Side-chain swaps in a minibinder against a plant dynein light chain

A binder to this dynein light chain from flowering plants (Mesangiospermae) faces a surface that mixes nonpolar and charged side chains. Covering the former releases water favorably, but burying the latter without a partner is costly. All structures and binding outcomes here come from prediction, not measurement.

Target sequence: MQKENVEESIISKQHDGHIHGRSSTEEVMELAAMAIKLNLRLRSSDMPPNMQRHALRFTRSFLDSSPKTTTPPNPSHLARALKKEFDSLYGQAWHCVVGKSFGSFVTHSPGGFIYFSIDSLSVLLFKTQVQLLIEPKLP

Starting 63-residue binder: MEFEEEAELQYFDNGGRITITARRSLEDPNKYEVLIRSRSKEYLEKAKKIFKKYDIPFEIELL

Computed backbone of the complex, before any changes:
């Protein structure tokens, strides 16, 4: 059911920014540099580095292309855009939550999870596995 | 930092082989002050190359 937010300081958790042992030191350095360059805070991930970079870059671009008026960006628009982008590129089913402050605990497919903060928003993006629904299983 | 602001971003490598920390500059809140620390000169040289590629100012510390 839930995996995120077991610890609030995921990035400082004594593992290499944790990208499940597939990460090289250089991949961690690249992600750190990108996060800093894009002025965002990568809080936790279980996701291939190229997908992570795409999520971060897509979000920065989405927010930067929006008018920066007195009204805050609409979080549901970003969530929908990110979900659609990831469904299209990486297959269903992705889910996205965007907001200033929220608690969460989700179950996700291996390699399908990223949680980051940008501007005043928190972004949670995760994938669940496609399941074969067997008729007797669904009530 | 415990103020849920963008006080500090910290990125670690496997077993703490390299530590990259960023905190907001007190002089310009739109910038980060970046410190890259490692016991390995090799990792420091790789990090310098990467951060220069991203045009990010940084300082290094050999531990």
């Amino acid at each position: 059911m839930q995996k995120e937010n077991v610890e609030e300081s995921i990035i400082s958790k004594q593992h290499d920014g944790h990208i499940h042992g597939r990460s090289s030191t250089e991949e961690v350095m690249e992600l750190a540099a990108m996060a800093i360059k894009l002025n965002l805070r990568l809080r936790s991930s279980d996701m291939p580095p190229n997908m992570q970079r795409h999520a971060l870059r897509f979000t920065r671009s989405f927010l930067d292309s929006s008018p920066k008026t007195t009204t805050p960006p609409n979080p549901s628009h970003l969530a929908r855009a990110l979900k659609k982008e990831f469904d299209s590129l990486y297959g269903q089913a992705w889910h996205c939550v965007v907001g200033k402050s929220f608690g969460s605990f989700v179950t996700h497919s291996p390699g399908g999870f990223i949680y980051f903060s940008i501007d005043s928003l928190s972004v949670l993006l995760f994938k669940t596995q496609v399941q074969l629904l067997i008729e007797p299983k669904l009530p | 930092m415990e103020f849920e602001e963008e006080a500090e971003l910290q990125y670690f490598d496997n077993g703490g082989r390299i530590t990259i920390t960023a905190r907001r500059s007190l002089e310009d809140p739109n910038k980060y002050e970046v410190l890259i620390r490692s016991r390995s000169k090799e990792y420091l040289e790789k990090a310098k190359k990467i951060f220069k590629k991203y045009d990010i100012p940084f300082e290094i510390e050999l531990l």

Each step makes several swaps in the parent sequence, the best design so far, so explanations involving any single swap are inferences.

With E8I/F12Y, predicted binding weakens, and the parent stays. In the binder's first strand, Glu8 and Phe12 only graze target Arg41 and Val28, and neither replacement finds a lasting partner. The binder shifts, separating its Leu9 from target Arg41 and its Tyr11 from target Ala32 and Leu42, so the cost may be indirect.

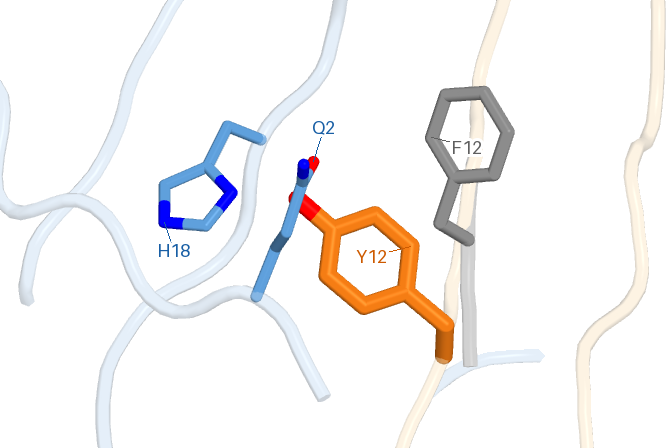
F12Y with target Gln2 and His18, the old binder overlaid on the new pose (old side chain gray, new orange, target residues blue). Only one of the repeated predictions is pictured each time, with dashes for its possible hydrogen bonds; a bond that most other predictions lack is treated as absent in the text.

With G15E/A47G, the binder is predicted to hold the target more firmly, and both swaps are kept. Loop position 15 has no stable contact before or after. In the binder's helix, Gly47 only brushes target Met29, which alanine rested against. The pose adjusts and the backbone of binder Glu4 hydrogen-bonds to target Arg41, but other packing is lost, leaving the gain poorly explained.

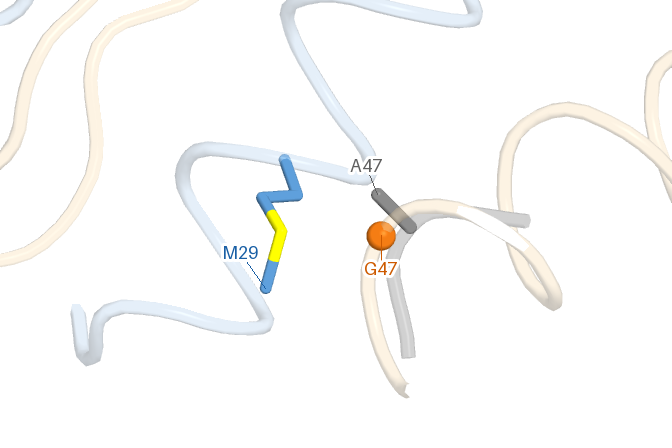
A47G beside target Met29.

In the Y11W/D13R/F51V variant, the modelled interaction is greatly weakened, and the swaps are dropped. In the parent, Tyr11 hydrogen-bonds to the backbone of target Leu42, Asp13 bonds to target Thr25, and helical Phe51 covers target Ala32, Ala33 and Ile36. The swaps could disturb all of these, but the variant cannot be placed reliably.

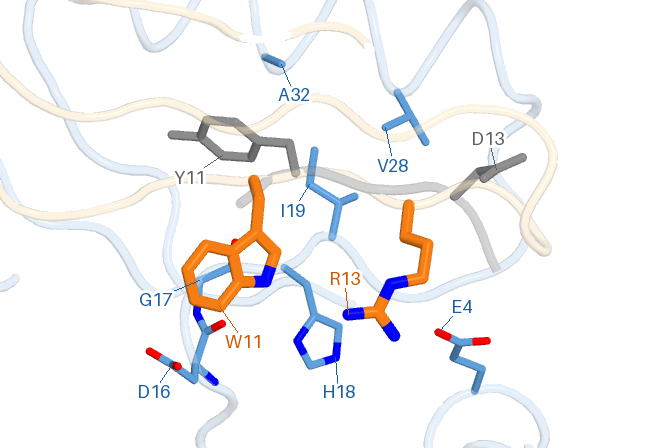
Y11W and D13R overlaid on the earlier pose, with target residues including Asp16, Ile19, Val28 and Ala32.

With L9R/F51D/K53L, computed binding weakens sharply, so the parent stands. Again no dependable pose emerges. Arginine replaces a strand leucine lying against target Arg41, risking repulsion, while aspartate brings charge to the nonpolar patch under binder Phe51. Binder Lys53's salt bridge to target Glu30 is also forfeited.

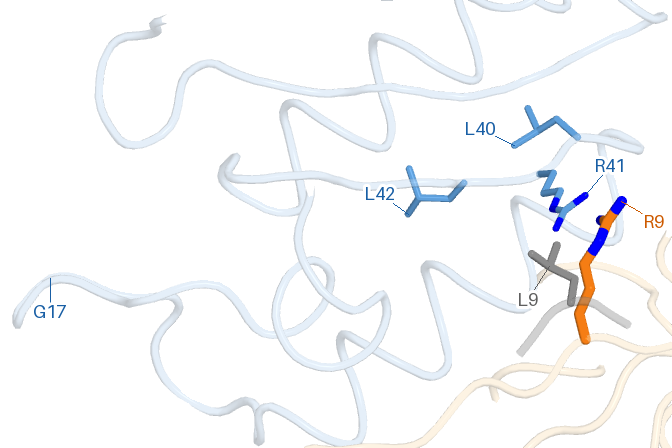
L9R with target Gly17, Leu40, Arg41 and Leu42.

With F3I/Y11F/I18L, the binder is expected to hold the target far less firmly, and nothing is kept. Its loop residue 3 leaves target Arg43, while strand residue 18 still meets target Thr25 and Met29. Lacking a hydroxyl, binder Phe11 cannot bond to the backbone of target Leu42, a link that may have steadied this parent's pose.

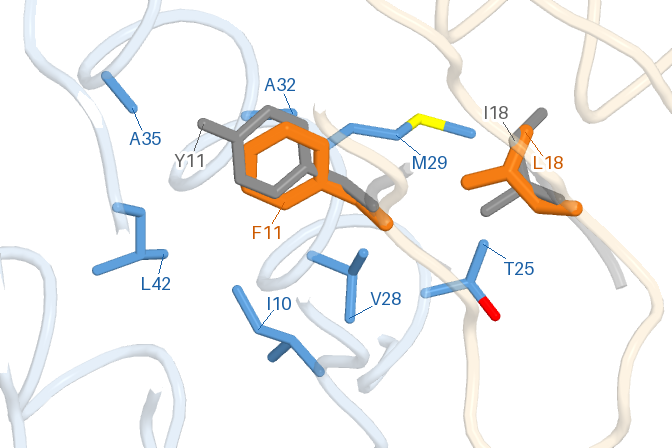
Y11F and I18L, the old binder overlaid on the new pose, with target residues including Ile10, Met29, Ala32 and Leu42.

In the E15F/Y32K/V34A variant, the predicted interaction is much weaker, and the parent remains. Tyr32 and Val34, on the binder's third strand, both lean on target Ile36. Lysine instead hydrogen-bonds to target Asn39, and alanine hardly reaches the isoleucine. Uncovering it plausibly outweighs the new contact between binder Phe15 and target His18.

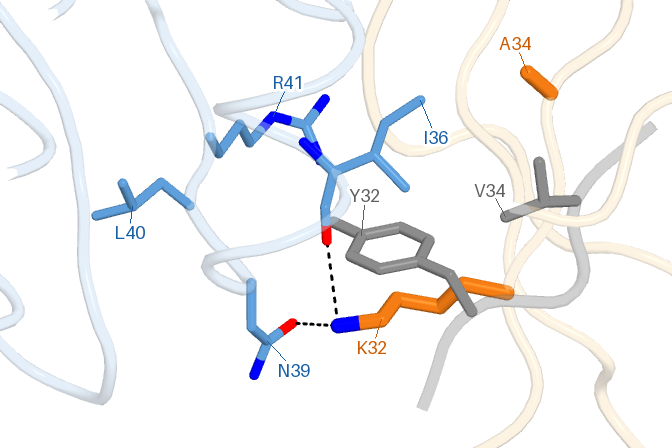
Y32K and V34A with target Ile36, Asn39, Leu40 and Arg41.

With E4K/E5R/K53S, predicted binding holds about steady, and the parent is retained. The binder's N-terminal loop releases target Arg41, and its residue 53 loses the salt bridge to target Glu30. These links appear dispensable, perhaps because water competes well for such polar groups.

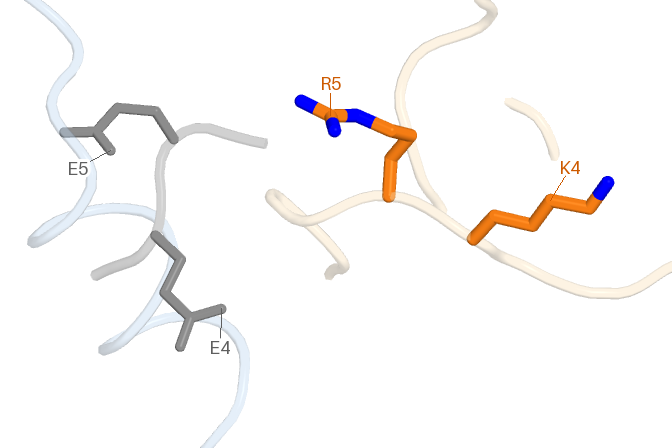
E4K and E5R, the old binder overlaid on the new pose, with no target residue near enough to draw.

With Y43N/K46N/Y54E, the modelled binder holds the target less firmly, and these helix swaps are discarded. Binder Asn43 still meets target Thr25, but Asn46 loses lysine's salt bridge to target Glu26. Binder Glu54 pairs with target Lys37 while giving up tyrosine's hydrogen bond to target Glu30 and its cover of Ala33 and Met34. The new charge pair seems insufficient compensation.

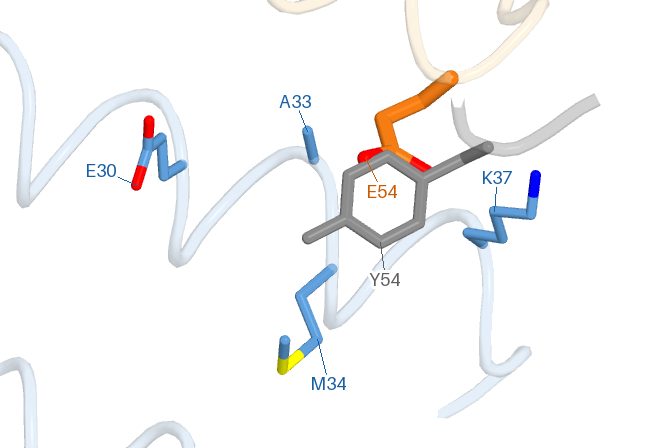
Y54E with target Glu30, Ala33, Met34 and Lys37.

In the N14I/V34T/I56M variant, the computed interaction is strengthened, making this the parent sequence. Binder strand residue 14 trades a hydrogen bond to the backbone of target Gly21 for contact with target Val28 and Met29, natural partners for isoleucine. Binder Thr34 and Met56 keep their predecessors' partners. As the pose shifts, binder Glu8 forms a salt bridge with target Arg41 and binder Gln10 bonds to the backbone of target Leu40, while binder Tyr11 leaves target Ala32.

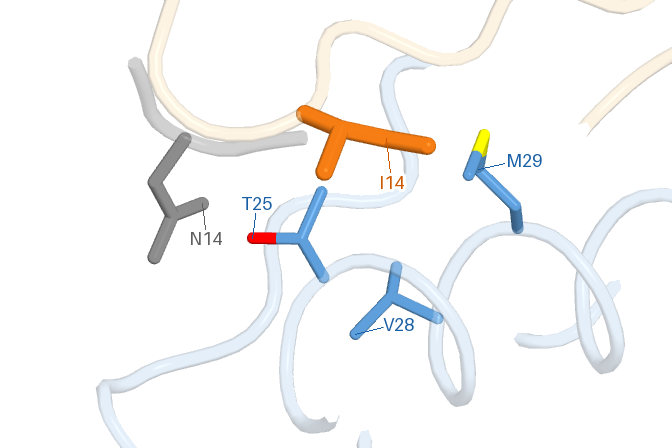
N14I, the old binder overlaid on the new pose, with target Thr25, Val28 and Met29.

With E4N/Y43W/K46L, expected binding is essentially unchanged, and the swaps are not adopted. Binder residue 4 remains unengaged, and Trp43 meets target Thr25 as tyrosine did. Binder Leu46 reaches target Met29 as well as Glu26, but the extra nonpolar contact brings no evident benefit.

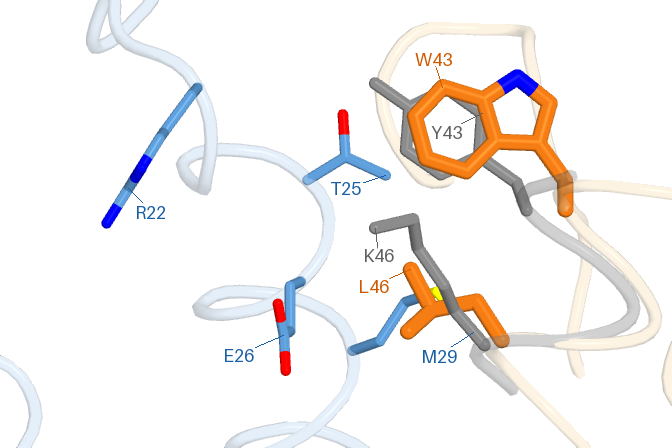
K46L and Y43W with target Arg22, Thr25, Glu26 and Met29.

With A22W/Y54F/M56W, the binder's predicted hold is far looser, and the parent stays. Both tryptophans, in the second strand and a loop, reach target Ile36, but Trp56 loses target Ala33. Binder Phe54 keeps its packing without the hydrogen bond to target Glu30. The added bulk may drive the accompanying shift, which breaks binder Arg24's bonds to target Asn39 and the Ile36 backbone.

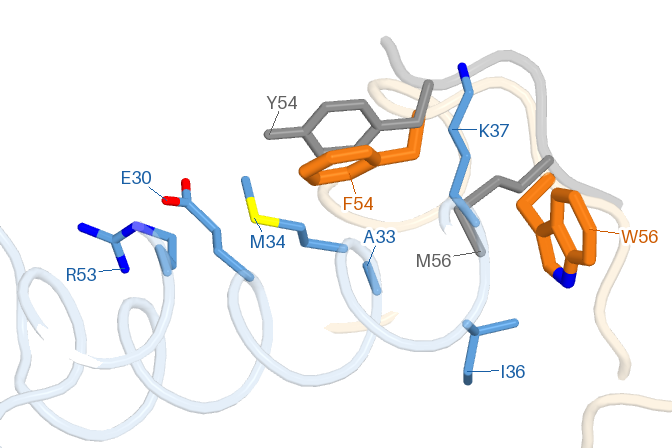
Y54F and M56W with target residues including Glu30, Ala33, Ile36 and Lys37.

In the E8R/F12N/E15D variant, the modelled interaction is weakened, and the swaps are set aside. Reversing the charge at binder position 8 removes the salt bridge to target Arg41, and nearby binder Gln10 loses its hydrogen bonds. Small, polar Asn12 abandons target Ala32 and Ile36, which phenylalanine covered. Binder position 15 loses only a faint contact with target Thr25.

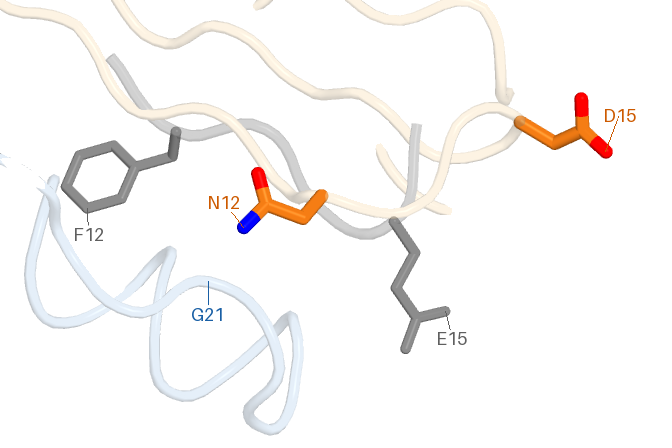
F12N and E15D, the old binder overlaid on the new pose, with target Gly21.

With Y11K/Y43L, computed binding holds roughly steady, leaving the parent in place. Binder Tyr11 by now merely skims target Ser12, and lysine likewise skims target Glu8 and Ser9. That withdrawal may explain why replacing it, earlier associated with large losses, is now tolerated. Binder Leu43 maintains contact with target Thr25.

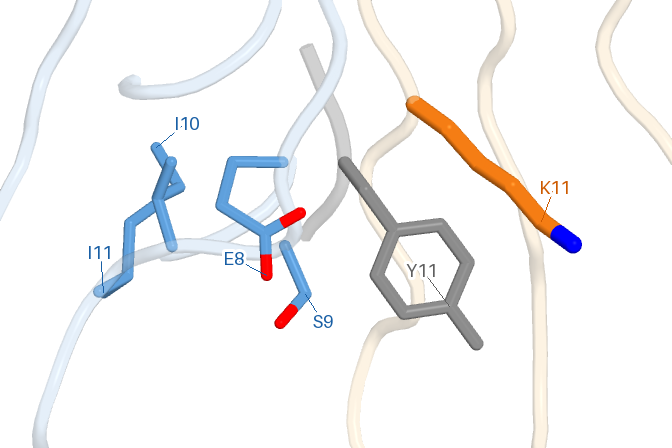
Y11K with target Glu8, Ser9, Ile10 and Ile11.

With F12Y/E15R/Y54M, the binder is predicted to hold the target more firmly, and all three swaps enter the parent. Binder Tyr12 retains target Ala32 and Ile36, adds Ile11, and hydrogen-bonds to the Leu42 backbone. The same swap found no partner in the first step, so its value probably depends on the pose. Binder Arg15 bonds to target Thr25 and the Ser23 backbone, while binder Met54 still covers target Ala33 and Met34 but lets go of Glu30.

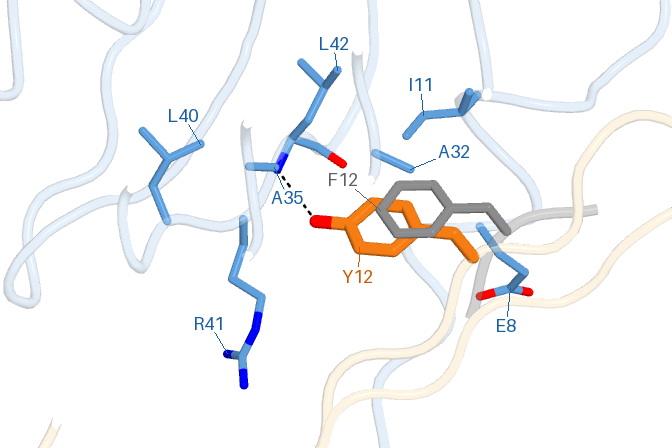
F12Y with target residues including Ile11, Ala32, Ala35 and Leu42.

In the D13N/R15F/M54L variant, the predicted interaction is preserved, and the parent is unchanged. Binder residue 13 loses only a glancing contact with target Ser12. Binder Phe15 exchanges arginine's hydrogen bonds for packing against target Thr25 and Val28, possibly an even trade. Binder Leu54 keeps target Ala33 but not Met34.

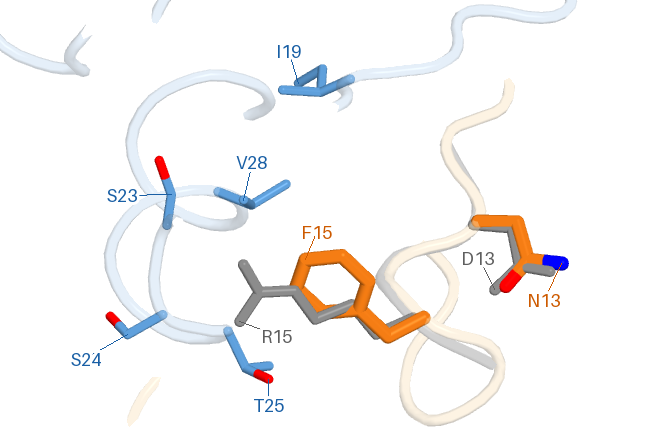
R15F and D13N, the old binder overlaid on the new pose, with target Ile19, Ser23, Ser24, Thr25 and Val28.

With D13G/G47N, modelled binding weakens severely, and neither swap is kept. The variant has no trustworthy pose. In the parent, Asp13 and Gly47 only graze target Ser12 and Met29, so lost contacts explain little. Glycine may loosen the strand, or asparagine may crowd the target methionine.

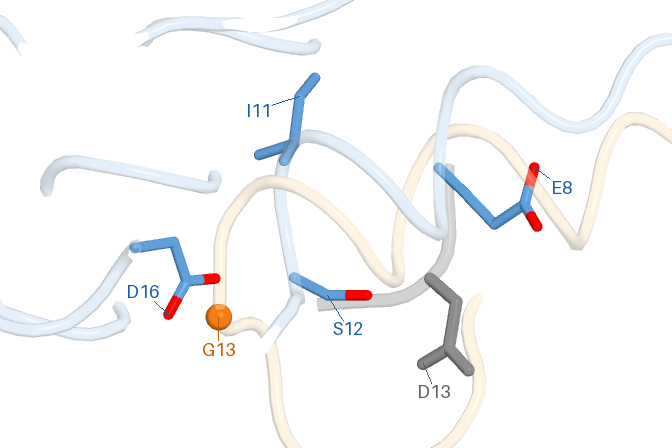
D13G overlaid on the earlier pose, with target Glu8, Ile11, Ser12 and Asp16.

The best design carries F12Y/N14I/G15R/V34T/A47G/Y54M/I56M. It is predicted to bind far better than the start, through a confidently modelled interface.

Final sequence: MEFEEEAELQYYDIRGRITITARRSLEDPNKYETLIRSRSKEYLEKGKKIFKKMDMPFEIELL

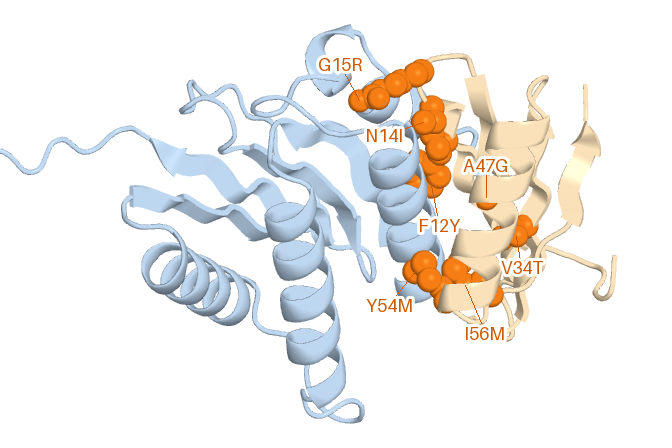
The final complex, with the target pale blue, the binder pale orange and side chains that differ from the start as orange spheres.

The predictions favor nonpolar cover along the target helix from Val28 to Lys37. Binder Ile14, Ile18 and Ile50 gather around target Met29; binder Phe51, Met54 and Met56 cover target Ala33; and binder Ala22 and Tyr32 meet target Ile36. Polar partners border this patch: an acid at binder position 8 for target Arg41, Gln10 and Tyr12 for the backbone of the target strand, and Arg24 for target Asn39. On the binder, position 15 accepts arginine or phenylalanine, 54 accepts methionine or leucine, and 4, 43 and 53 tolerate change.

The predictions disfavor variants that put acids at binder positions 51 or 54, shrink Phe51, uncover target Ile36 or crowd it with tryptophans, or pair glycine at 13 with asparagine at 47. They also favor a first-strand tyrosine that reaches the backbone of target Leu42, from position 11 or 12 according to how the binder sits.